# An antibody Fv against ribosomal protein eS6

The surface this Fv covers is a set of beta strands, with adjoining loops and a helix near the C-terminus, on small ribosomal subunit protein eS6 from Methanosphaerula palustris. It mixes charged and polar side chains with hydrophobic patches.

Target: MVEFKIILSDTRTGHSYKMDVSGGAAGALIGKRVGTEIDAAPLGLNGYKILITGASDRNGTPSRRDLPGSGRRGLLLAGGVGFNPKEDGQRARKSIRGNEITADFVQINAKVATYGEKSLDELLAAPAAAAE

Starting design: VH: QVQLVQSGAEVKKPGASVKVSCKASGYTFTRVYFEWVRQAPRQGLEWMGEIYLRTGKTRLNQKFKDRVTMTRDTSTSTVYMELSSLRSEDTAVYYCARTNPRSAIYYWGQGTLVTVSS VL: DIVMTQTPLSLSVTPGQPASISCRSSQSLDEGYVNALLYWYLHKPGQPPQLLINEISKRASGVPDRFSGSGSGTDFTLKISRVEAEDVGVYYCMQEFSIYSTFGGGTKVEIK

Predicted complex (target, then binder):
Amino acid sequence: MVEFKIILSDTRTGHSYKMDVSGGAAGALIGKRVGTEIDAAPLGLNGYKILITGASDRNGTPSRRDLPGSGRRGLLLAGGVGFNPKEDGQRARKSIRGNEITADFVQINAKVATYGEKSLDELLAAPAAAAE
Amino acid sequence: QVQLVQSGAEVKKPGASVKVSCKASGYTFTRVYFEWVRQAPRQGLEWMGEIYLRTGKTRLNQKFKDRVTMTRDTSTSTVYMELSSLRSEDTAVYYCARTNPRSAIYYWGQGTLVTVSS
Amino acid sequence: DIVMTQTPLSLSVTPGQPASISCRSSQSLDEGYVNALLYWYLHKPGQPPQLLINEISKRASGVPDRFSGSGSGTDFTLKISRVEAEDVGVYYCMQEFSIYSTFGGGTKVEIK
Repeated sequence: MVEFKIILSDTRTGHSYKMDVSGGAAGALIGKRVGTEIDAAPLGLNGYKILITGASDRNGTPSRRDLPGSGRRGLLLAGGVGFNPKEDGQRARKSIRGNEITADFVQINAKVATYGEKSLDELLAAPAAAAE
Repeated sequence: QVQLVQSGAEVKKPGASVKVSCKASGYTFTRVYFEWVRQAPRQGLEWMGEIYLRTGKTRLNQKFKDRVTMTRDTSTSTVYMELSSLRSEDTAVYYCARTNPRSAIYYWGQGTLVTVSS
Repeated sequence: DIVMTQTPLSLSVTPGQPASISCRSSQSLDEGYVNALLYWYLHKPGQPPQLLINEISKRASGVPDRFSGSGSGTDFTLKISRVEAEDVGVYYCMQEFSIYSTFGGGTKVEIK
């Protein structure tokens, strides 16, 4: 069964929302790429589009936007996702995932690109006093 | 408004297990994550994992993955963390915490001291 | 895991003076698309931790405006414009950019 934790940021308000998606909603994310905008209606966010900004697999290995495919690779890195050099010019070989989301990813980070009519508070954040 | 009340302090021997409970009082809906964080003496905070109240799905720090079990009871808004095969370095204060409606960790329990000694 | 490195490990501050705490991540927490999911907590003696700053710079409810956060990429800063006695405790940064959240090592703030 495919499941993802989605961290969705609303840059207009500065708030973030956590979503746990599974089934058909999670299936809609398979094959999508980090760095692309996607239709968020399958996630229950009618009218929204979201930009996928990052992802990681169950081993914690991050996805890199500029690396095509879905596999894990060892790359010689100068910096960026997966490596922060300690010295100017330092490089290291690090395990990195390609930009395509597969079933063995577990977390997806995104931000709102296009807003729908209903607010994210209305769609995702029920009031503390409300029944579930 | 929301209060998290944890079970009382425990003293355990190495090799035993401990189960800490965390009950949310006040109004609580099930689309929230509960986090477990511990602090050993003279150490910093250490994230142990999280559980989604509605589904019981967990995400665990790899350091603890083989020894920690997190469960919940949605009817009582209670979550549990069980740590097995206890070692002396597991002596710590264990906190549960819950997100506010906008997913930031905001509500913290009072902490549960677990002491592991021979 | 994303390692969060805080400096300094401790500060001894005269009341009314500013303080600055640095937090550095082992990988970028943003790439120009999303605000980093970076948070600041204060752990006062005898109390549970409390949230100070959401998402780099957003003060939590009830937090005085002398606290401010800033940063991007791998470098983040918490500033206290005028340290008061009630600000004593250990400050932690924390990230939720990856599924495995991590805290910084902490910065102890004391009054001289």

Binder residues carry H: for the heavy chain or L: for the light, and target residues have no prefix. Numbering is sequential along each chain. Every structure and outcome here comes from computational prediction, with nothing measured in an experiment. Each trial alters the best design so far, the incumbent, and is compared with it.

## The first CDRs and their neighbours

In trial 1, H:T30R + H:Y33Q is predicted to bind as poorly as the starting design. Neither the start nor this CDR-H1 variant settles into a reliable position on the target, so there are no contacts to compare.

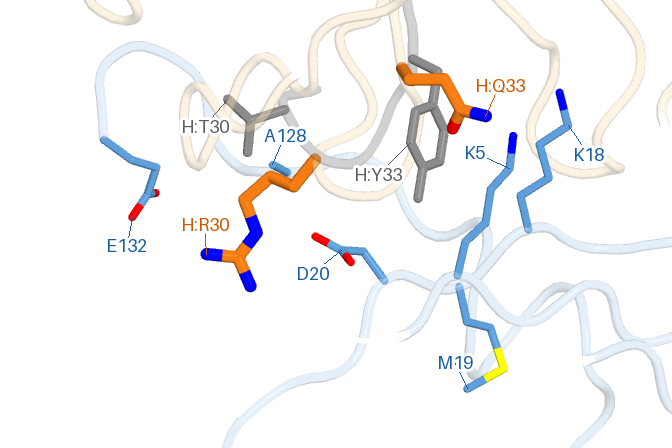
H:T30R + H:Y33Q is shown with target K5, K18, D20 and A128, with old side chains gray, new ones orange and target residues blue. Each close-up shows one of several predicted models, with close polar atoms joined by dashes; only those that persist from model to model count as bonds in the text.

Trial 2, H:Y27F + H:F29W, is expected to be an equally poor binder. Removing a hydroxyl and enlarging a ring in CDR-H1 leaves the placement uncertain, and the start remains the incumbent.

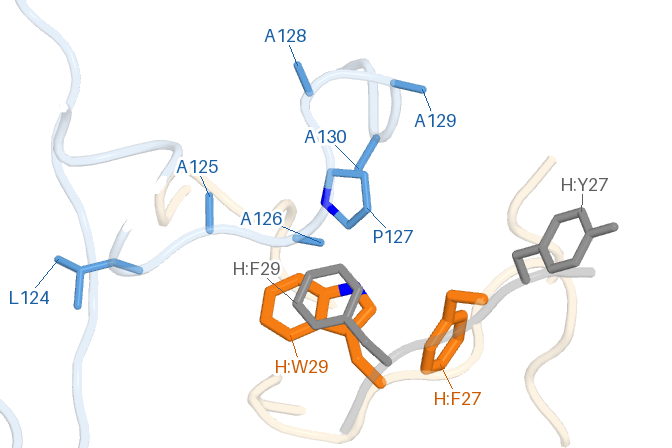
H:Y27F + H:F29W is shown with target L124 through A130.

Trial 3 combines H:R59V + L:V34Y, and predicted binding is no better. Losing a charge in CDR-H2 while adding an aromatic to CDR-L1 yields no dependable complex, so neither change is kept.

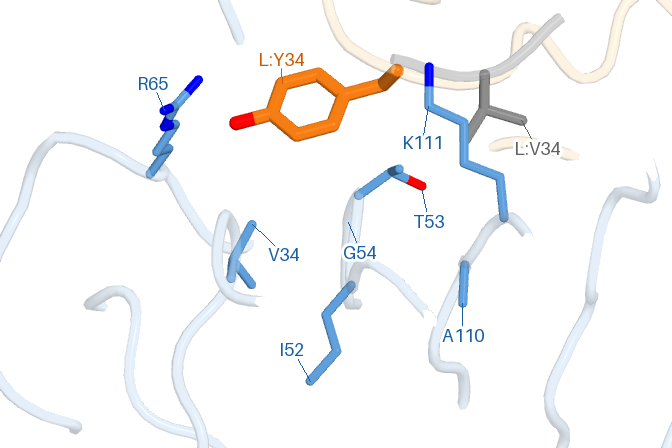
L:V34Y is shown with target I52, T53, G54 and R65.

With L:Y33W, trial 4 also leaves predicted binding as poor as before, and is dropped. The Fv still has no trustworthy position, so a tie like this says little about what the site would prefer in a formed interface.

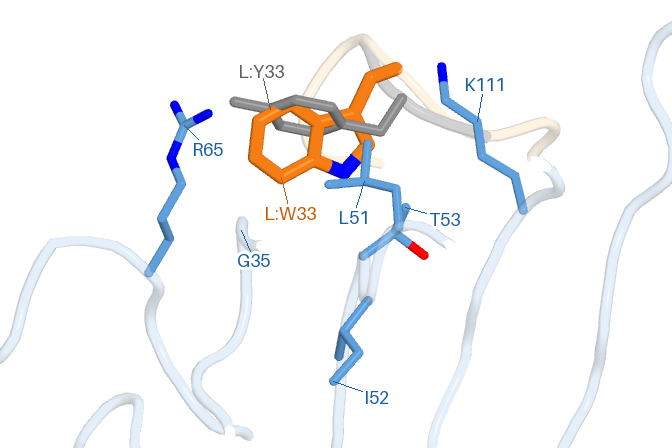
L:Y33W is shown with target L51, I52, T53 and R65.

## CDR-L3, CDR-H2 and the target strands

Trial 5, L:A36S + L:S98L, is predicted to bind far more tightly and becomes the incumbent. A defined complex now appears. In CDR-L3, L:L98 rests against S56 and its backbone hydrogen-bonds to Q107, while L:S36 in CDR-L1 only grazes S9. Leucine's larger nonpolar surface may help seat the loop, but the serine could matter through loop shape, so the credit belongs to the pair.

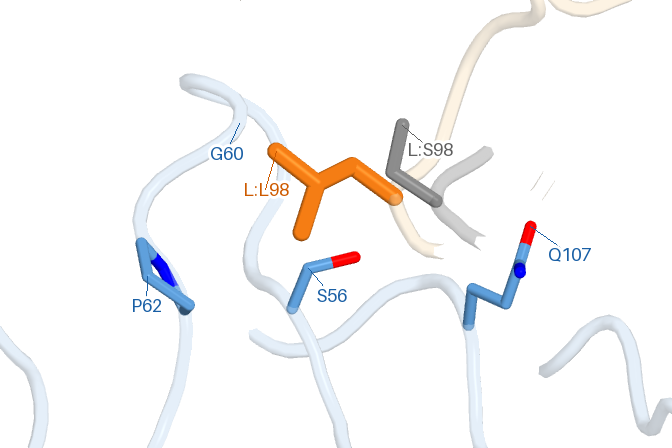
L:S98L is shown with target S56, G60, P62 and Q107.

In trial 6, H:K57T is expected to make a stronger binder and is carried forward. The CDR-H2 lysine forms a salt bridge with E3, whereas threonine stays against E3 and hydrogen-bonds to it. The Fv shifts, bringing H:S103 against K18 and giving L:S28 a hydrogen bond to N84, at the cost of some light-chain packing. A short polar side chain may allow a better overall fit than the long charged one.

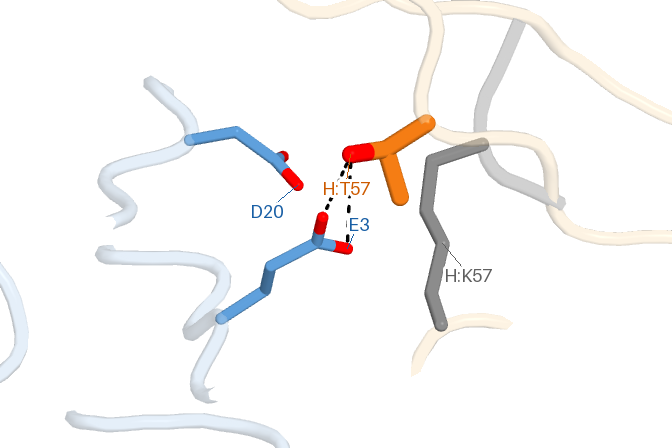
H:K57T is shown with target E3 and D20.

## The K18 strand and the C-terminal segment

Trial 7, H:S103G + L:E31D, is predicted to bind about as tightly as the incumbent, which stays. In CDR-H3, serine's packing against Y17 and K18 gives way to a hydrogen bond from the glycine backbone to K18. The shorter light-chain acid lies against R65 and V81 instead of G82, and the Fv shifts. The two changes could each be neutral or could offset one another.

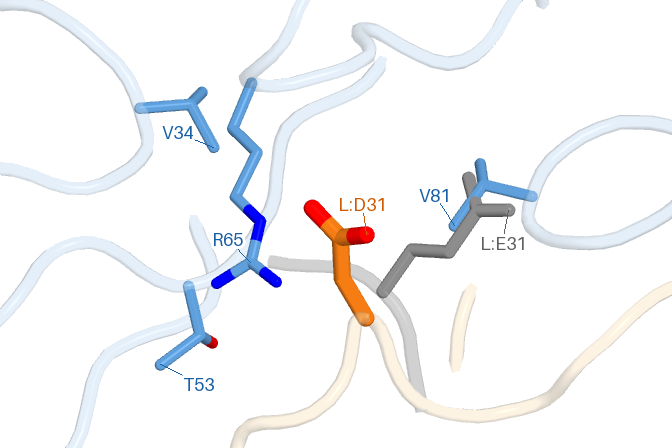
L:E31D is shown with target T53, R65 and V81, with the old binder laid onto the new pose.

Trial 8 makes the single change H:F29K, which is predicted to bind far more weakly and is discarded. The phenylalanine lies across A125, A126 and P127 at the end of the helix, and with lysine the whole Fv loses its reliable placement. This nonpolar patch probably rewards a flat hydrophobic ring and offers little to a charge, though the ring may also support CDR-H1 itself.

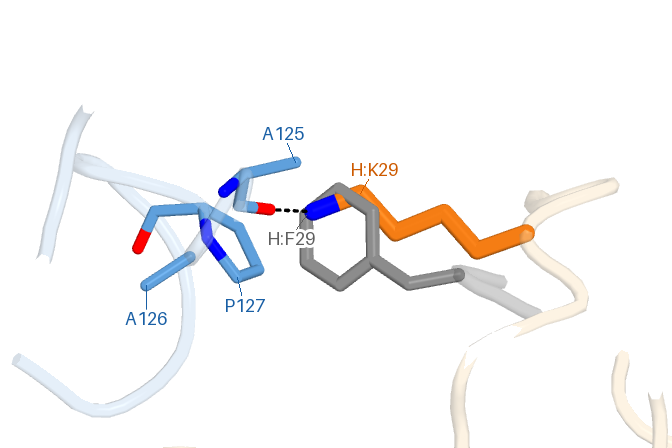
H:F29K is shown with target A125, A126 and P127, with the old binder laid onto the new pose.

In trial 9, H:S103G + L:V34G is expected to be a stronger binder, and both changes enter the incumbent. H:G103 again trades packing on Y17 and K18 for a backbone hydrogen bond to K18. L:G34 gives up valine's contact with N109 and only brushes S9. As the Fv shifts, L:Y33 gains contact with G54 and N109, and H:R102 makes a main-chain hydrogen bond with the backbone of K18.

The glycines may let their neighbours approach more closely. Since H:S103G brings no net gain in trial 7, its partner change appears to matter, but neither glycine is tested alone.

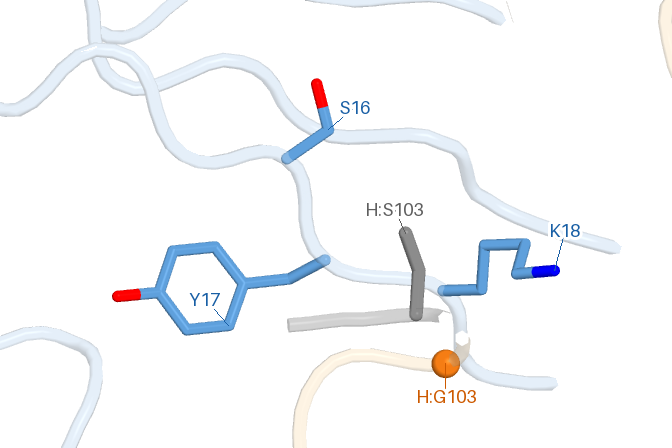
H:S103G is shown with target S16, Y17 and K18.

## Around K5 and D20

Trial 10, H:Y33Q + H:P101F, is predicted to bind more weakly and is not kept. H:Y33 spreads over K5, K18, M19 and D20, hydrogen-bonding to both the side chain and backbone of D20. Glutamine offers only a hydrogen bond to K5, and the salt bridge from H:R59 to D20 also goes. H:F101 extends proline's contact with A125 to Y17, D121 and L124. The lost tyrosine plausibly outweighs this added packing, although replacing proline could also disturb CDR-H3.

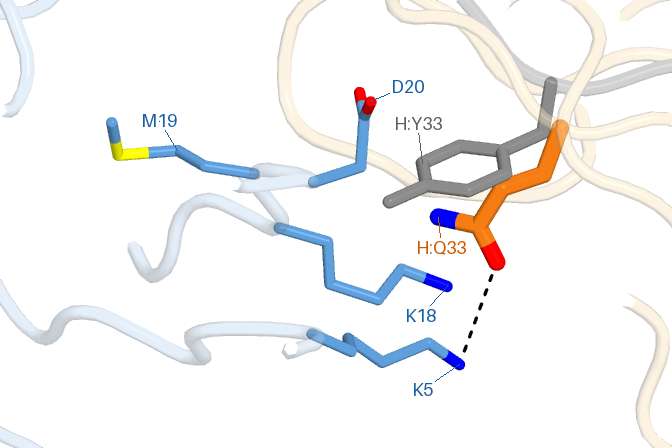
H:Y33Q is shown with target K5, K18, M19 and D20.

L:L38F, in trial 11, leaves predicted binding essentially unchanged, so leucine stays. Neither side chain touches the target consistently, which may explain the tolerance. Elsewhere, contacts are exchanged with no net benefit: H:N100 gains a hydrogen bond to E132, for example, while L:L37 leaves I7.

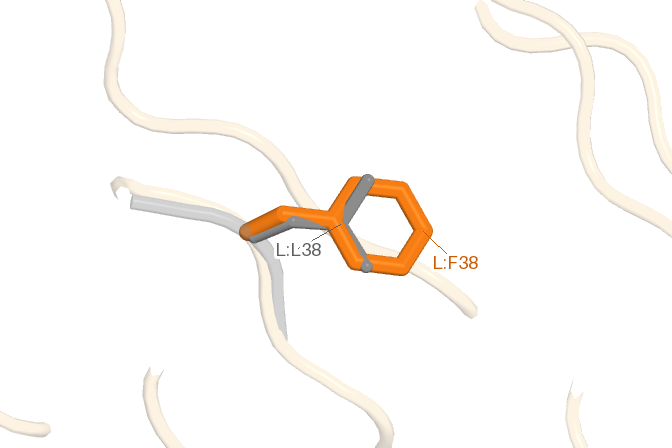
L:L38F is shown with no target residue close enough to draw.

## CDR-H1 between helix and strands

Trial 12 introduces H:T28L + H:R31F and is expected to give a weaker binder, so the incumbent stands. Where threonine skims P127, leucine lies against A128 and shares a backbone hydrogen bond with it. Phenylalanine adds L123 to arginine's contact with L124. These local gains do not explain the result. The cost may lie elsewhere, as H:F29 leaves P127 and H:R102 loses its backbone bond to K18.

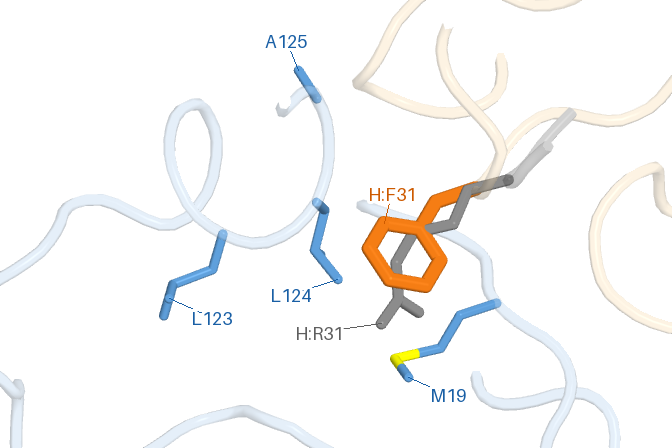
H:R31F is shown with target M19, L123, L124 and A125.

With H:Y27I + H:G103Q, trial 13 is predicted to bind more weakly and is set aside. Isoleucine keeps tyrosine's contact with P127 and adds A128. Glutamine only grazes S16 and K18, and the backbone bonds to K18 from H:G103 and H:R102 are lost, although H:P101 gains one. A long side chain may fit poorly beside this strand, but the two changes are not separated.

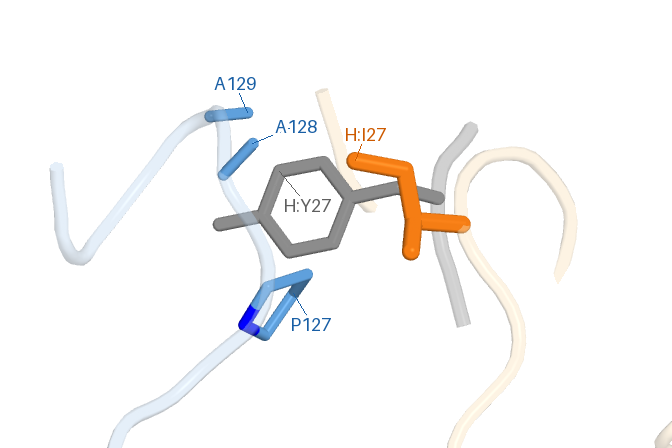
H:Y27I is shown with target P127, A128 and A129.

Trial 14, H:Y27M + H:Y33T, is expected to be a far weaker binder and is rejected. Methionine preserves the contact with P127, but threonine scarcely reaches D20 and loses the broad packing and hydrogen bonds of H:Y33. The acid H:E50 now sits near the like charge of D20, and H:T57 loses its hydrogen bond to E3. Together with trial 10, this suggests that H:Y33 is important, though both trials include a second change.

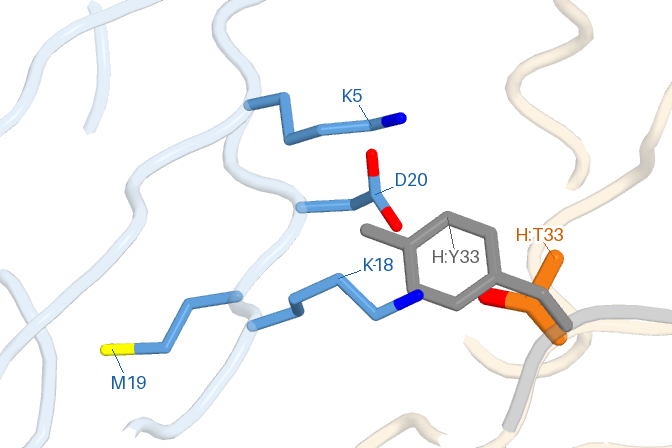
H:Y33T is shown with target K5, K18, M19 and D20.

## The interface as a whole

The best design is that of trial 9, carrying H:K57T + H:S103G + L:V34G + L:A36S + L:S98L. It is predicted to bind far more tightly than the start, with moderate confidence in the modelled interface.

Final design: VH: QVQLVQSGAEVKKPGASVKVSCKASGYTFTRVYFEWVRQAPRQGLEWMGEIYLRTGTTRLNQKFKDRVTMTRDTSTSTVYMELSSLRSEDTAVYYCARTNPRGAIYYWGQGTLVTVSS VL: DIVMTQTPLSLSVTPGQPASISCRSSQSLDEGYGNSLLYWYLHKPGQPPQLLINEISKRASGVPDRFSGSGSGTDFTLKISRVEAEDVGVYYCMQEFLIYSTFGGGTKVEIK

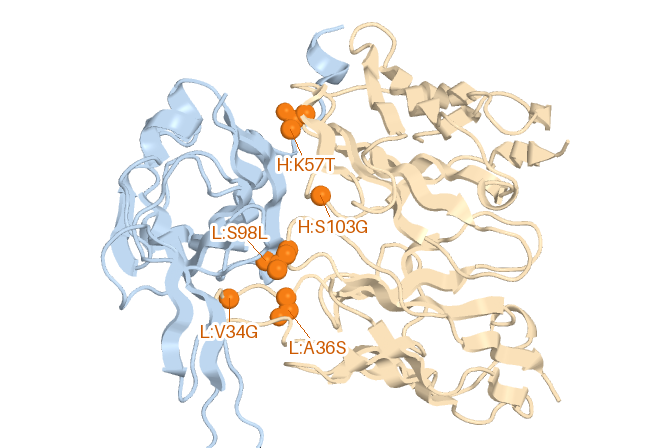
The final complex has the target in pale blue and the binder in pale orange, with side chains that differ from the start as orange spheres.

On the heavy chain, the predictions favor a hydrophobic ring at H:F29 against A126 to A128, and a hydrogen-bonding aromatic at H:Y33 over K5 and K18 to D20. They prefer the short, polar H:T57 to lysine beside E3. In the favored model, H:R102 and the small H:G103 bond to K18 through their backbones. Salt bridges link H:R102 to D121, H:R59 to D20, H:E50 to K5, and L:E96 to K5 and K18.

On the light chain, L:Y33 covers T53, G54, V81 and N109, while the polar L:N35 bonds to S9 and N109. The predictions favor keeping L:G34 together with H:G103, and L:S36 together with L:L98, although that leucine is not among the final model's main contacts. They disfavor lysine in place of H:F29, the combinations that shrink H:Y33 or enlarge H:G103, and added hydrophobic bulk that comes at the expense of existing contacts with K18 and D20.